Engineer: What surface does the binder cover, going by these starting sequences?

Target, an IclR-family transcriptional regulator from Bacteroidota: MKSLKSSVNKTFAILEHFTIEKPEWSVTELAKTMDSSKSTVYRFLSDMEKSGAMYQDPDSGKYGLGLKLFELGNRVRIQSAFVDRTHPELVKVAENITETVHIAILRNKQVYYVDKVKSPQGLTINSSIGSSKPLHCSSLGKVLLAFSFSGYQEIRSKNILGPDLERFTDNTIADHFDLENELIKIRAQGYAIDREEYEIGLICVGVPIFNQRNEIVASLSAAGPANRFKINELKNYVEILKSGADRIRGKIGEFKP

Starting nanobody, numbered sequentially along its chain: QVQLAETGGGLVQPGGARTLSCAASESILNFNAIGWYRQAPGKPRELVAEITRGGLIFYGDSLKGRFTISRDNAANTVNLQMNNLAPEDTALYYCNAVRVSFLDADQYWGQGTQVTVSS

Co-folded model of the target and the binder:
Amino acid sequence: MKSLKSSVNKTFAILEHFTIEKPEWSVTELAKTMDSSKSTVYRFLSDMEKSGAMYQDPDSGKYGLGLKLFELGNRVRIQSAFVDRTHPELVKVAENITETVHIAILRNKQVYYVDKVKSPQGLTINSSIGSSKPLHCSSLGKVLLAFSFSGYQEIRSKNILGPDLERFTDNTIADHFDLENELIKIRAQGYAIDREEYEIGLICVGVPIFNQRNEIVASLSAAGPANRFKINELKNYVEILKSGADRIRGKIGEFKP
Amino acid sequence: QVQLAETGGGLVQPGGARTLSCAASESILNFNAIGWYRQAPGKPRELVAEITRGGLIFYGDSLKGRFTISRDNAANTVNLQMNNLAPEDTALYYCNAVRVSFLDADQYWGQGTQVTVSS
Repeated sequence: MKSLKSSVNKTFAILEHFTIEKPEWSVTELAKTMDSSKSTVYRFLSDMEKSGAMYQDPDSGKYGLGLKLFELGNRVRIQSAFVDRTHPELVKVAENITETVHIAILRNKQVYYVDKVKSPQGLTINSSIGSSKPLHCSSLGKVLLAFSFSGYQEIRSKNILGPDLERFTDNTIADHFDLENELIKIRAQGYAIDREEYEIGLICVGVPIFNQRNEIVASLSAAGPANRFKINELKNYVEILKSGADRIRGKIGEFKP
Repeated sequence: QVQLAETGGGLVQPGGARTLSCAASESILNFNAIGWYRQAPGKPRELVAEITRGGLIFYGDSLKGRFTISRDNAANTVNLQMNNLAPEDTALYYCNAVRVSFLDADQYWGQGTQVTVSS
């Protein structure tokens, strides 16, 4: 067996460099960044271009993610079995709240965004479908923690959270005892609030999405700048989100992510 | 001033059964959730069972389906039926209730009732 990573592992390592912030790379740039030979990187990029997983810009010669990945992404079970069925309901929620709304699942012990409708009010929440965030410091994550596990002991025994909770702001719940009490409250009230716990100036509210078997499958949130998310409006947003989550429940049957 | 009073504890032989009862000083419908926790000496607090106002129920993952929570709105009690008790079920069992307002939630705890399983 080779001591080096497989060709599949190398392929995905290359793909991971292509982000919204840097969507195109030259062979030289990528080889330097990966500490790899230009000929090796070129061979992978060329093979991926032939399969459609990469395109090459004819003017710059740079590579970017190709349409084959878009095609395959639309076939992933979460897209076809959940997002395609539920997106119209998320749009309705967004119209009623007029702030950015998200749906996220629990994946690899993190919040994983699977759908989003952007705010019509011009301010953008920096979030991307397919990106991940920590669980303990967002309304989406706290909902997933509160409803996916049979109490805090299960969260600890399955190592869902590390021994230390990273502090992002002075408002982050960075103590396990305090987080357990927060999750008890969230279970009782049916929603979570992120009170500038991940980013100062940003407030979110989130609710669980259950399937017909009453199993949590996702979390649904509204997020916006703190100056627009006043207490009275948050009460209304919770009611809209709960109603939206109930309509989504009606669209997904017994789906499990 | 909310008060929760637990009853039904005591000594029980292995394989036995017990029903614990939690009586509240006000209507249990005033709480968003009410349920049972337990703590054995030297062990962390553990969720046993919880029922929300809307009827959603959570059980601790270590109970193997042996425990059932129910509420009796007329009697103003929340009950825990415990079956096939084993020495590992020996603990102080105490009632928890949660009342939420929009930006805050209060938790209330009973004093607890001891369940001891001995051979």

Analyst: A mostly helical face. The nanobody's framework and CDR loops lie across target I184, R187 and A188, with CDR2 reaching F147 and S150, and CDR3 reaching Y191 and K235. All structures and binding effects here are computed, with nothing measured.

Engineer: The first step makes two binder mutations, F to Q at position 58 in CDR2 and V to N at position 100 in CDR3. F58 lies against target F147 and R187, and V100 against Q189. What happens?

Analyst: Predicted binding is much weaker, and no reliable pose emerges. Trading hydrophobic side chains for polar amides may cost packing at either site.

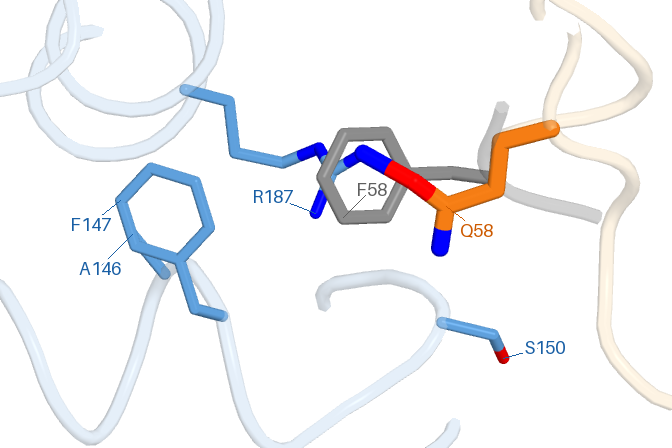
F to Q at position 58 near target F147, S150 and R187, with the old side chain gray, the new one orange and target residues blue. Only one of the repeated predictions is pictured each time, with dashes for its possible hydrogen bonds; the discussion ignores those that don't recur across predictions.

Engineer: What about F to L at position 102, in CDR3? The ring contacts target Y191, L234, K235 and V238.

Analyst: The predicted effect is negative. Leucine's placement is uncertain, but keeping a hydrophobic side chain here seems insufficient by itself.

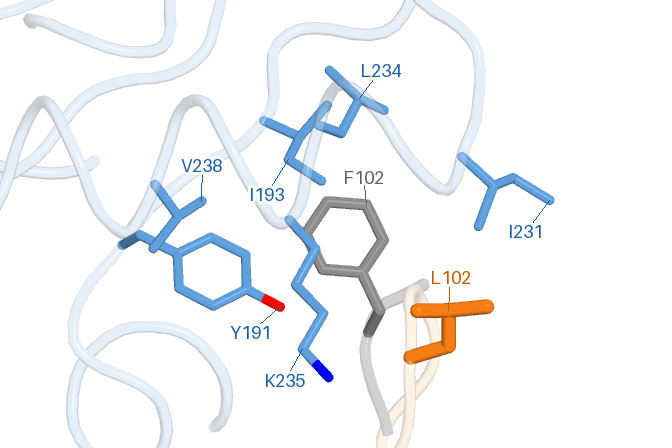
F to L at position 102, with target Y191, L234, K235 and V238.

Engineer: Next come F to N at position 58 and A to L at position 105. Binder F58 meets target F147 and R187, while A105, in CDR3, touches K185.

Analyst: Together they are predicted to destabilize the complex greatly, leaving the pose unresolved. Either the missing ring or the added bulk could be responsible.

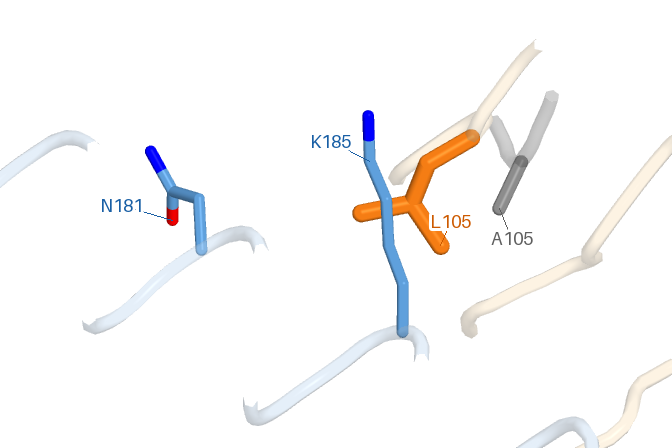
A to L at position 105, laid onto the earlier design's pose, with target N181 and K185.

Engineer: And F to D at position 102, replacing the ring beside target Y191, L234, K235 and V238?

Analyst: A predicted gain, so this becomes the baseline, the design later mutations build on. Binder D102 forms a salt bridge with target K235 and a backbone hydrogen bond to Y191, while binder L103 picks up Y191 and L234. The acid probably satisfies the lysine's charge as its neighbor takes over the hydrophobic packing.

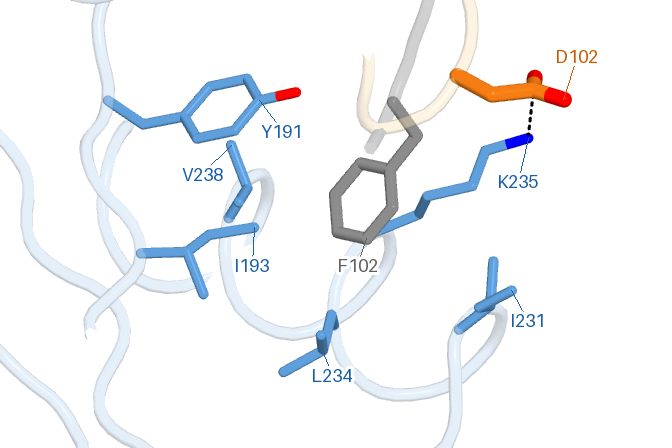
F to D at position 102, with target Y191, L234, K235 and V238.

Engineer: Now E to D at position 50 in CDR2, with V to I at position 100. Binder E50 has a salt bridge to target R187, and V100 rests on A188 and Q189.

Analyst: That gives a large predicted loss, with no trustworthy binding geometry. The shorter acid may not reach the arginine, or isoleucine may crowd its site.

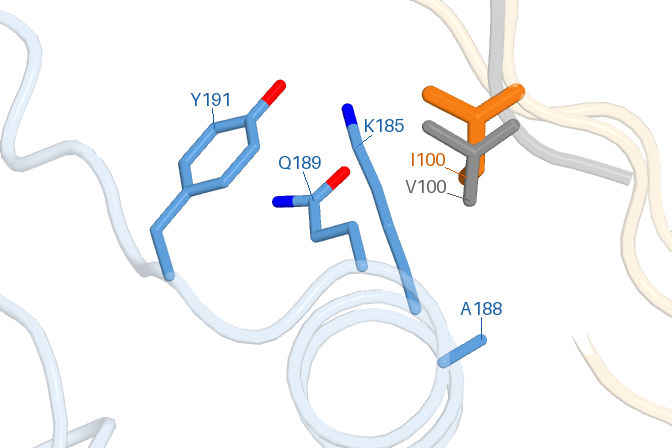
V to I at position 100, with target K185, A188, Q189 and Y191.

Engineer: How about Y to F at position 59 in CDR2, plus L to V at position 103? Binder Y59 has a backbone hydrogen bond to target S150. L103 has one to R195 and nestles among Y191, I193, I231, L234 and K235.

Analyst: The predicted effect is strongly negative, and the arrangement is unclear. Valine may underfill that largely hydrophobic pocket, though removing the tyrosine hydroxyl could also matter.

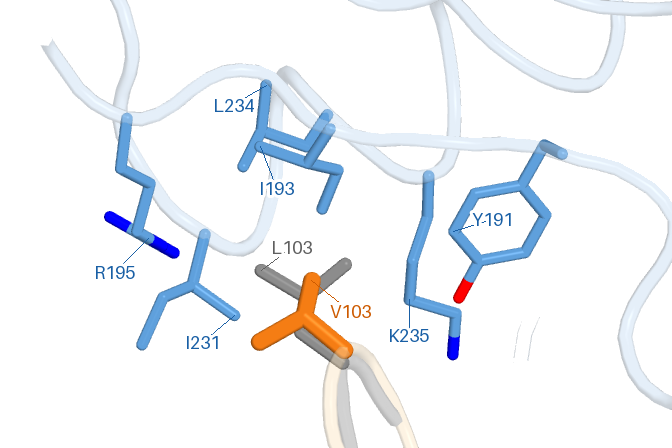
L to V at position 103, with target Y191, I193, R195, I231, L234 and K235.

Engineer: Take F to L at position 58 and V to T at position 98. Binder F58 now leans on target R187, and V98, in CDR3, on A188.

Analyst: Predicted binding is far weaker, without a dependable pose. Leucine lacks a flat face to lay against arginine, and threonine brings a hydroxyl to a nonpolar contact. Either might hurt.

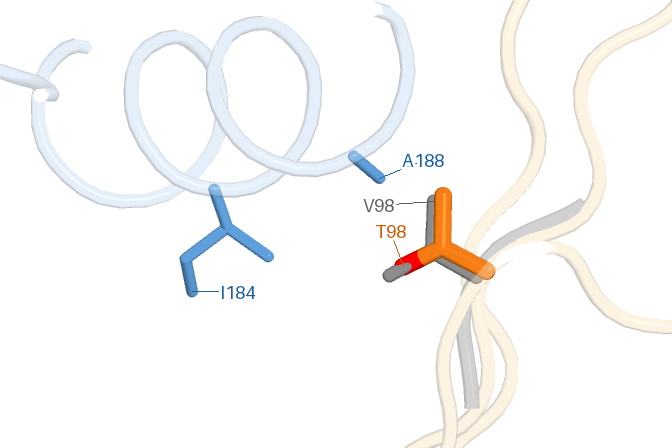
V to T at position 98, with target I184 and A188.

Engineer: Then there is F to Y at position 58, with Q to R at position 107 in CDR3. Besides the F58 contact with target R187, binder Q107 touches I184 and hydrogen-bonds to the N181 backbone.

Analyst: Expect a large predicted loss, with the binder's position undetermined. The new arginine might be repelled by target K185. Every replacement of F58 so far has accompanied another mutation, so its own role remains unclear.

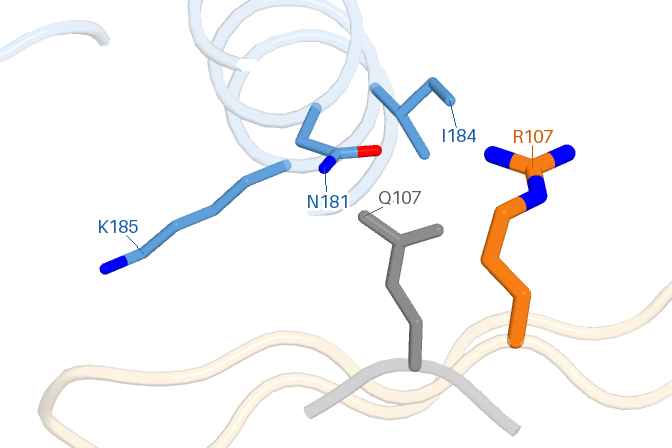
Q to R at position 107, with target N181, I184 and K185.

Engineer: What does Y to E at position 59 do? The tyrosine's contact is that backbone hydrogen bond to target S150.

Analyst: It is predicted to stabilize the complex, and E59 joins the baseline. The S150 bond stays, and binder framework residues R45 and L47 gain backbone hydrogen bonds to target R156 and Q153. The glutamate makes no new contact itself, so the benefit may be indirect, through how the framework settles.

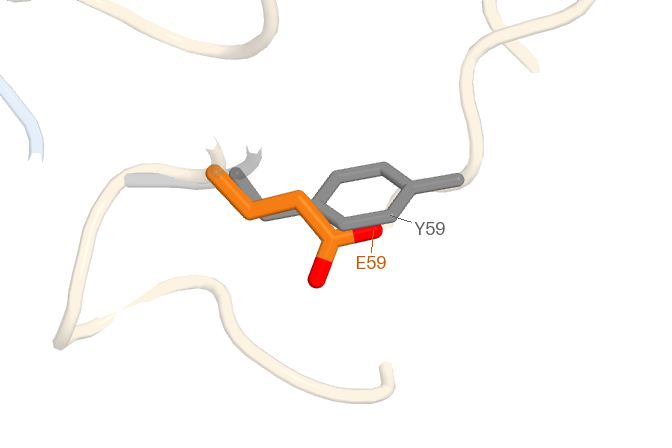
Y to E at position 59, with no target residue close enough to be drawn.

Engineer: Moving to CDR1, what about N to R at position 32, where the asparagine touches target A188?

Analyst: Predicted binding becomes much weaker. With no convincing pose, I can only suggest that a long, positive side chain suits this spot poorly.

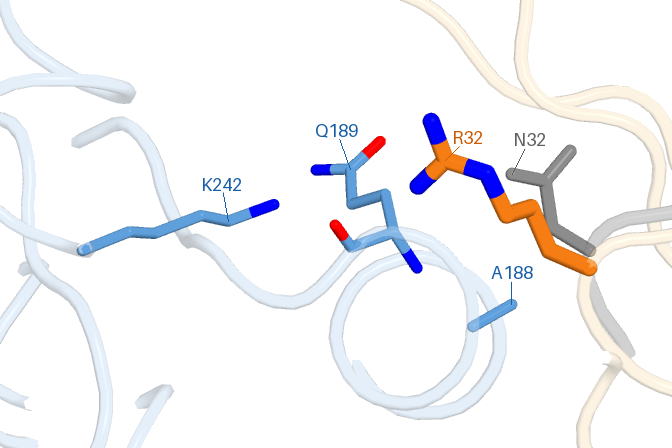
N to R at position 32, with target A188, Q189 and K242.

Engineer: And V to L at position 100, which sits against target Q189?

Analyst: This mutation alone is predicted to destabilize the complex severely, and the pose is uncertain. Alongside the paired steps with asparagine and isoleucine, it suggests a preference for valine's compact, nonpolar shape.

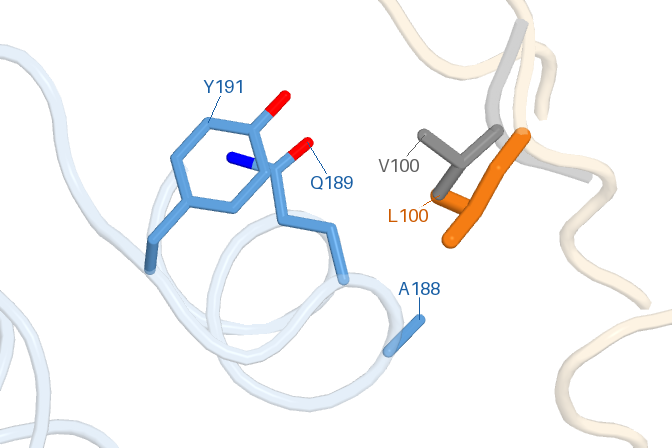
V to L at position 100, with target A188, Q189 and Y191.

Engineer: Suppose we make E to P at position 50, the partner in the salt bridge with target R187.

Analyst: The predicted loss is large. Proline keeps no lasting target contact. Binder L47 now touches R187, but Y37 loses its hydrogen bond to that arginine, and the backbone bonds from R45 and L47 disappear. The salt bridge probably organizes the surrounding contacts.

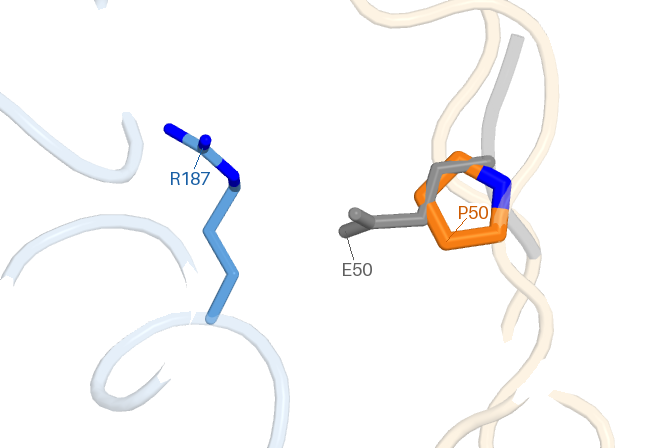
E to P at position 50, with target R187.

Engineer: What about E to W at position 50, replacing the same salt bridge?

Analyst: Predicted binding is again far weaker. Tryptophan lies against target R187 and A188, but binder Y37 loses I184 and R187, and P44 loses R156. Added packing apparently cannot replace an acid that reaches the arginine.

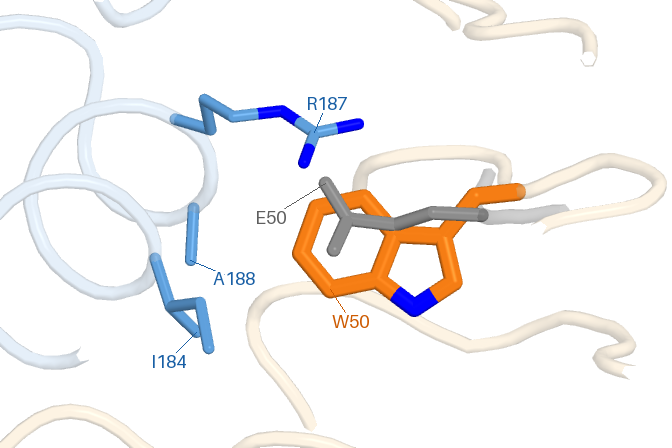
E to W at position 50, with target I184, R187 and A188.

Engineer: Next is N to D at position 32, with E to Y at position 59. Binder N32 contacts target A188, and E59 has the backbone bond to S150.

Analyst: The pair has a strongly negative predicted effect. Both new residues only graze those partners. Binder V100 gains target A188, but P44 and R45 lose their contacts with R156. Undoing the earlier gain at 59 plausibly contributes, though the aspartate's share is unknown.

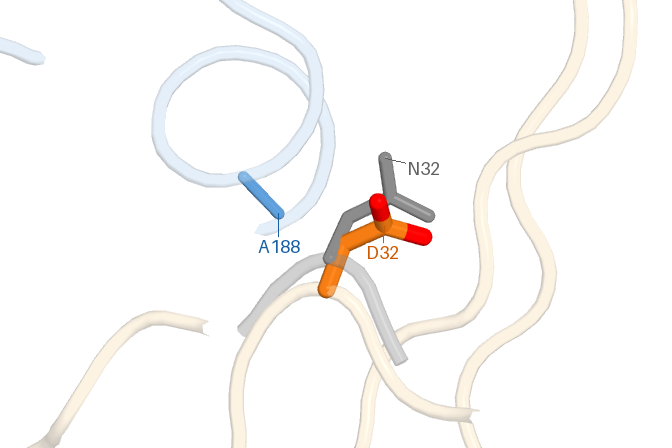
N to D at position 32, with target A188.

Engineer: Consider A to M at position 33 in CDR1, and Q to M at position 107. Binder A33 touches target A188, while Q107 touches I184 and bonds to the N181 backbone.

Analyst: Predicted binding is stronger, and both enter the baseline. M33 spans target I184, R187 and A188, and M107 covers N181, I184 and K185. Binder D61 gains a backbone-to-backbone hydrogen bond with S150 as E59 loses its own. Flexible, nonpolar side chains probably bury I184 better, but neither mutation can be credited separately.

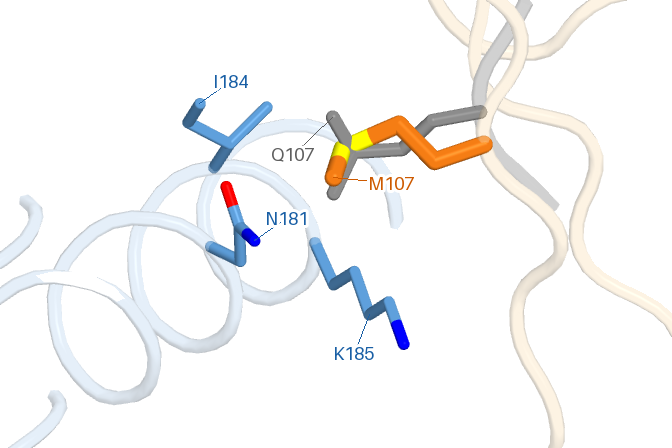
Q to M at position 107, with target N181, I184 and K185.

Engineer: How does D to I at position 102 fare? The aspartate pairs with target K235.

Analyst: It brings a predicted loss. Isoleucine touches target I231 instead, and binder L103 loses Y191 and K235. The S150 bond shifts back from D61 to E59, while V100 gains A188 and A105 gains a backbone bond to K185. Aspartate outdoes every hydrophobic residue tried here, probably through its charge pairing.

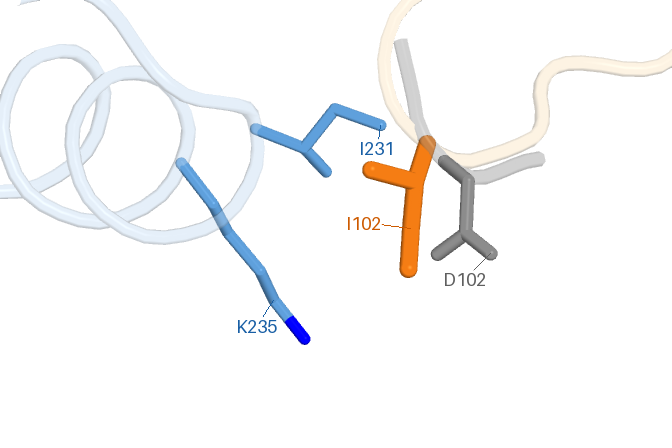
D to I at position 102, with target I231 and K235.

Engineer: And N to R at position 32 on the current baseline, where the asparagine still meets target A188?

Analyst: The predicted effect is negative, though less severe than before. Arginine keeps the A188 contact, but binder M33 loses I184, and R45 and D61 lose their backbone bonds to R156 and S150. Its bulk may nudge the binder out of position.

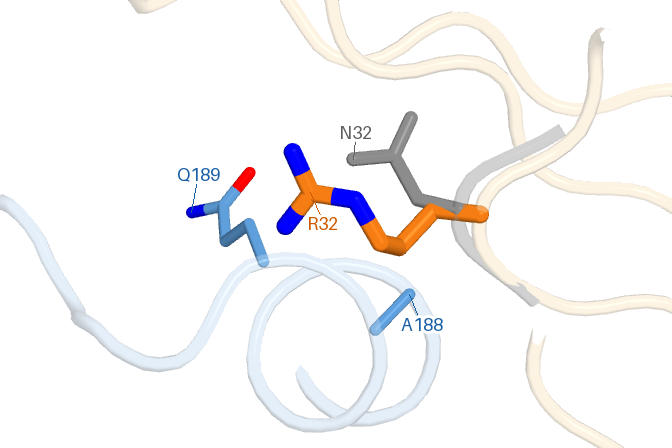
N to R at position 32, with target A188 and Q189.

Engineer: Which design comes out best overall?

Analyst: The one carrying M33, E59, D102 and M107. Its predicted binding is far stronger than the starting design's, and its interface is modelled with confidence.

Final sequence: QVQLAETGGGLVQPGGARTLSCAASESILNFNMIGWYRQAPGKPRELVAEITRGGLIFEGDSLKGRFTISRDNAANTVNLQMNNLAPEDTALYYCNAVRVSDLDADMYWGQGTQVTVSS

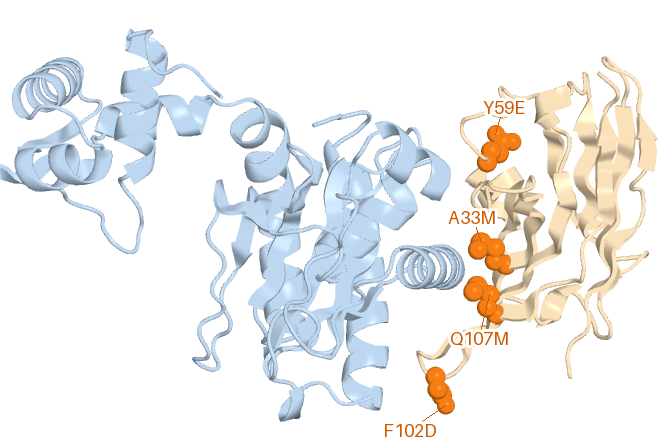
The whole final complex, with the target pale blue, the binder pale orange and side chains that differ from the start as orange spheres.

Engineer: So what does this target want from a binder?

Analyst: The predictions favor acids facing its basic residues: glutamate at binder position 50 for target R187, supported by Y37, and aspartate at 102 for K235. They favor nonpolar cover around target I184 and A188, supplied by methionines at 33 and 107 as a pair, and compact valine at 100 beside Q189. Glutamate at 59 seems to help indirectly, while framework R45 pairs with target E180.

Binder L103 fills the pocket by target Y191, I231 and L234, and F58 covers F147 and R187. Both look worth keeping, although neither is changed alone. The predictions argue against losing the acids at 50 or 102, enlarging 100, or placing arginine at 32.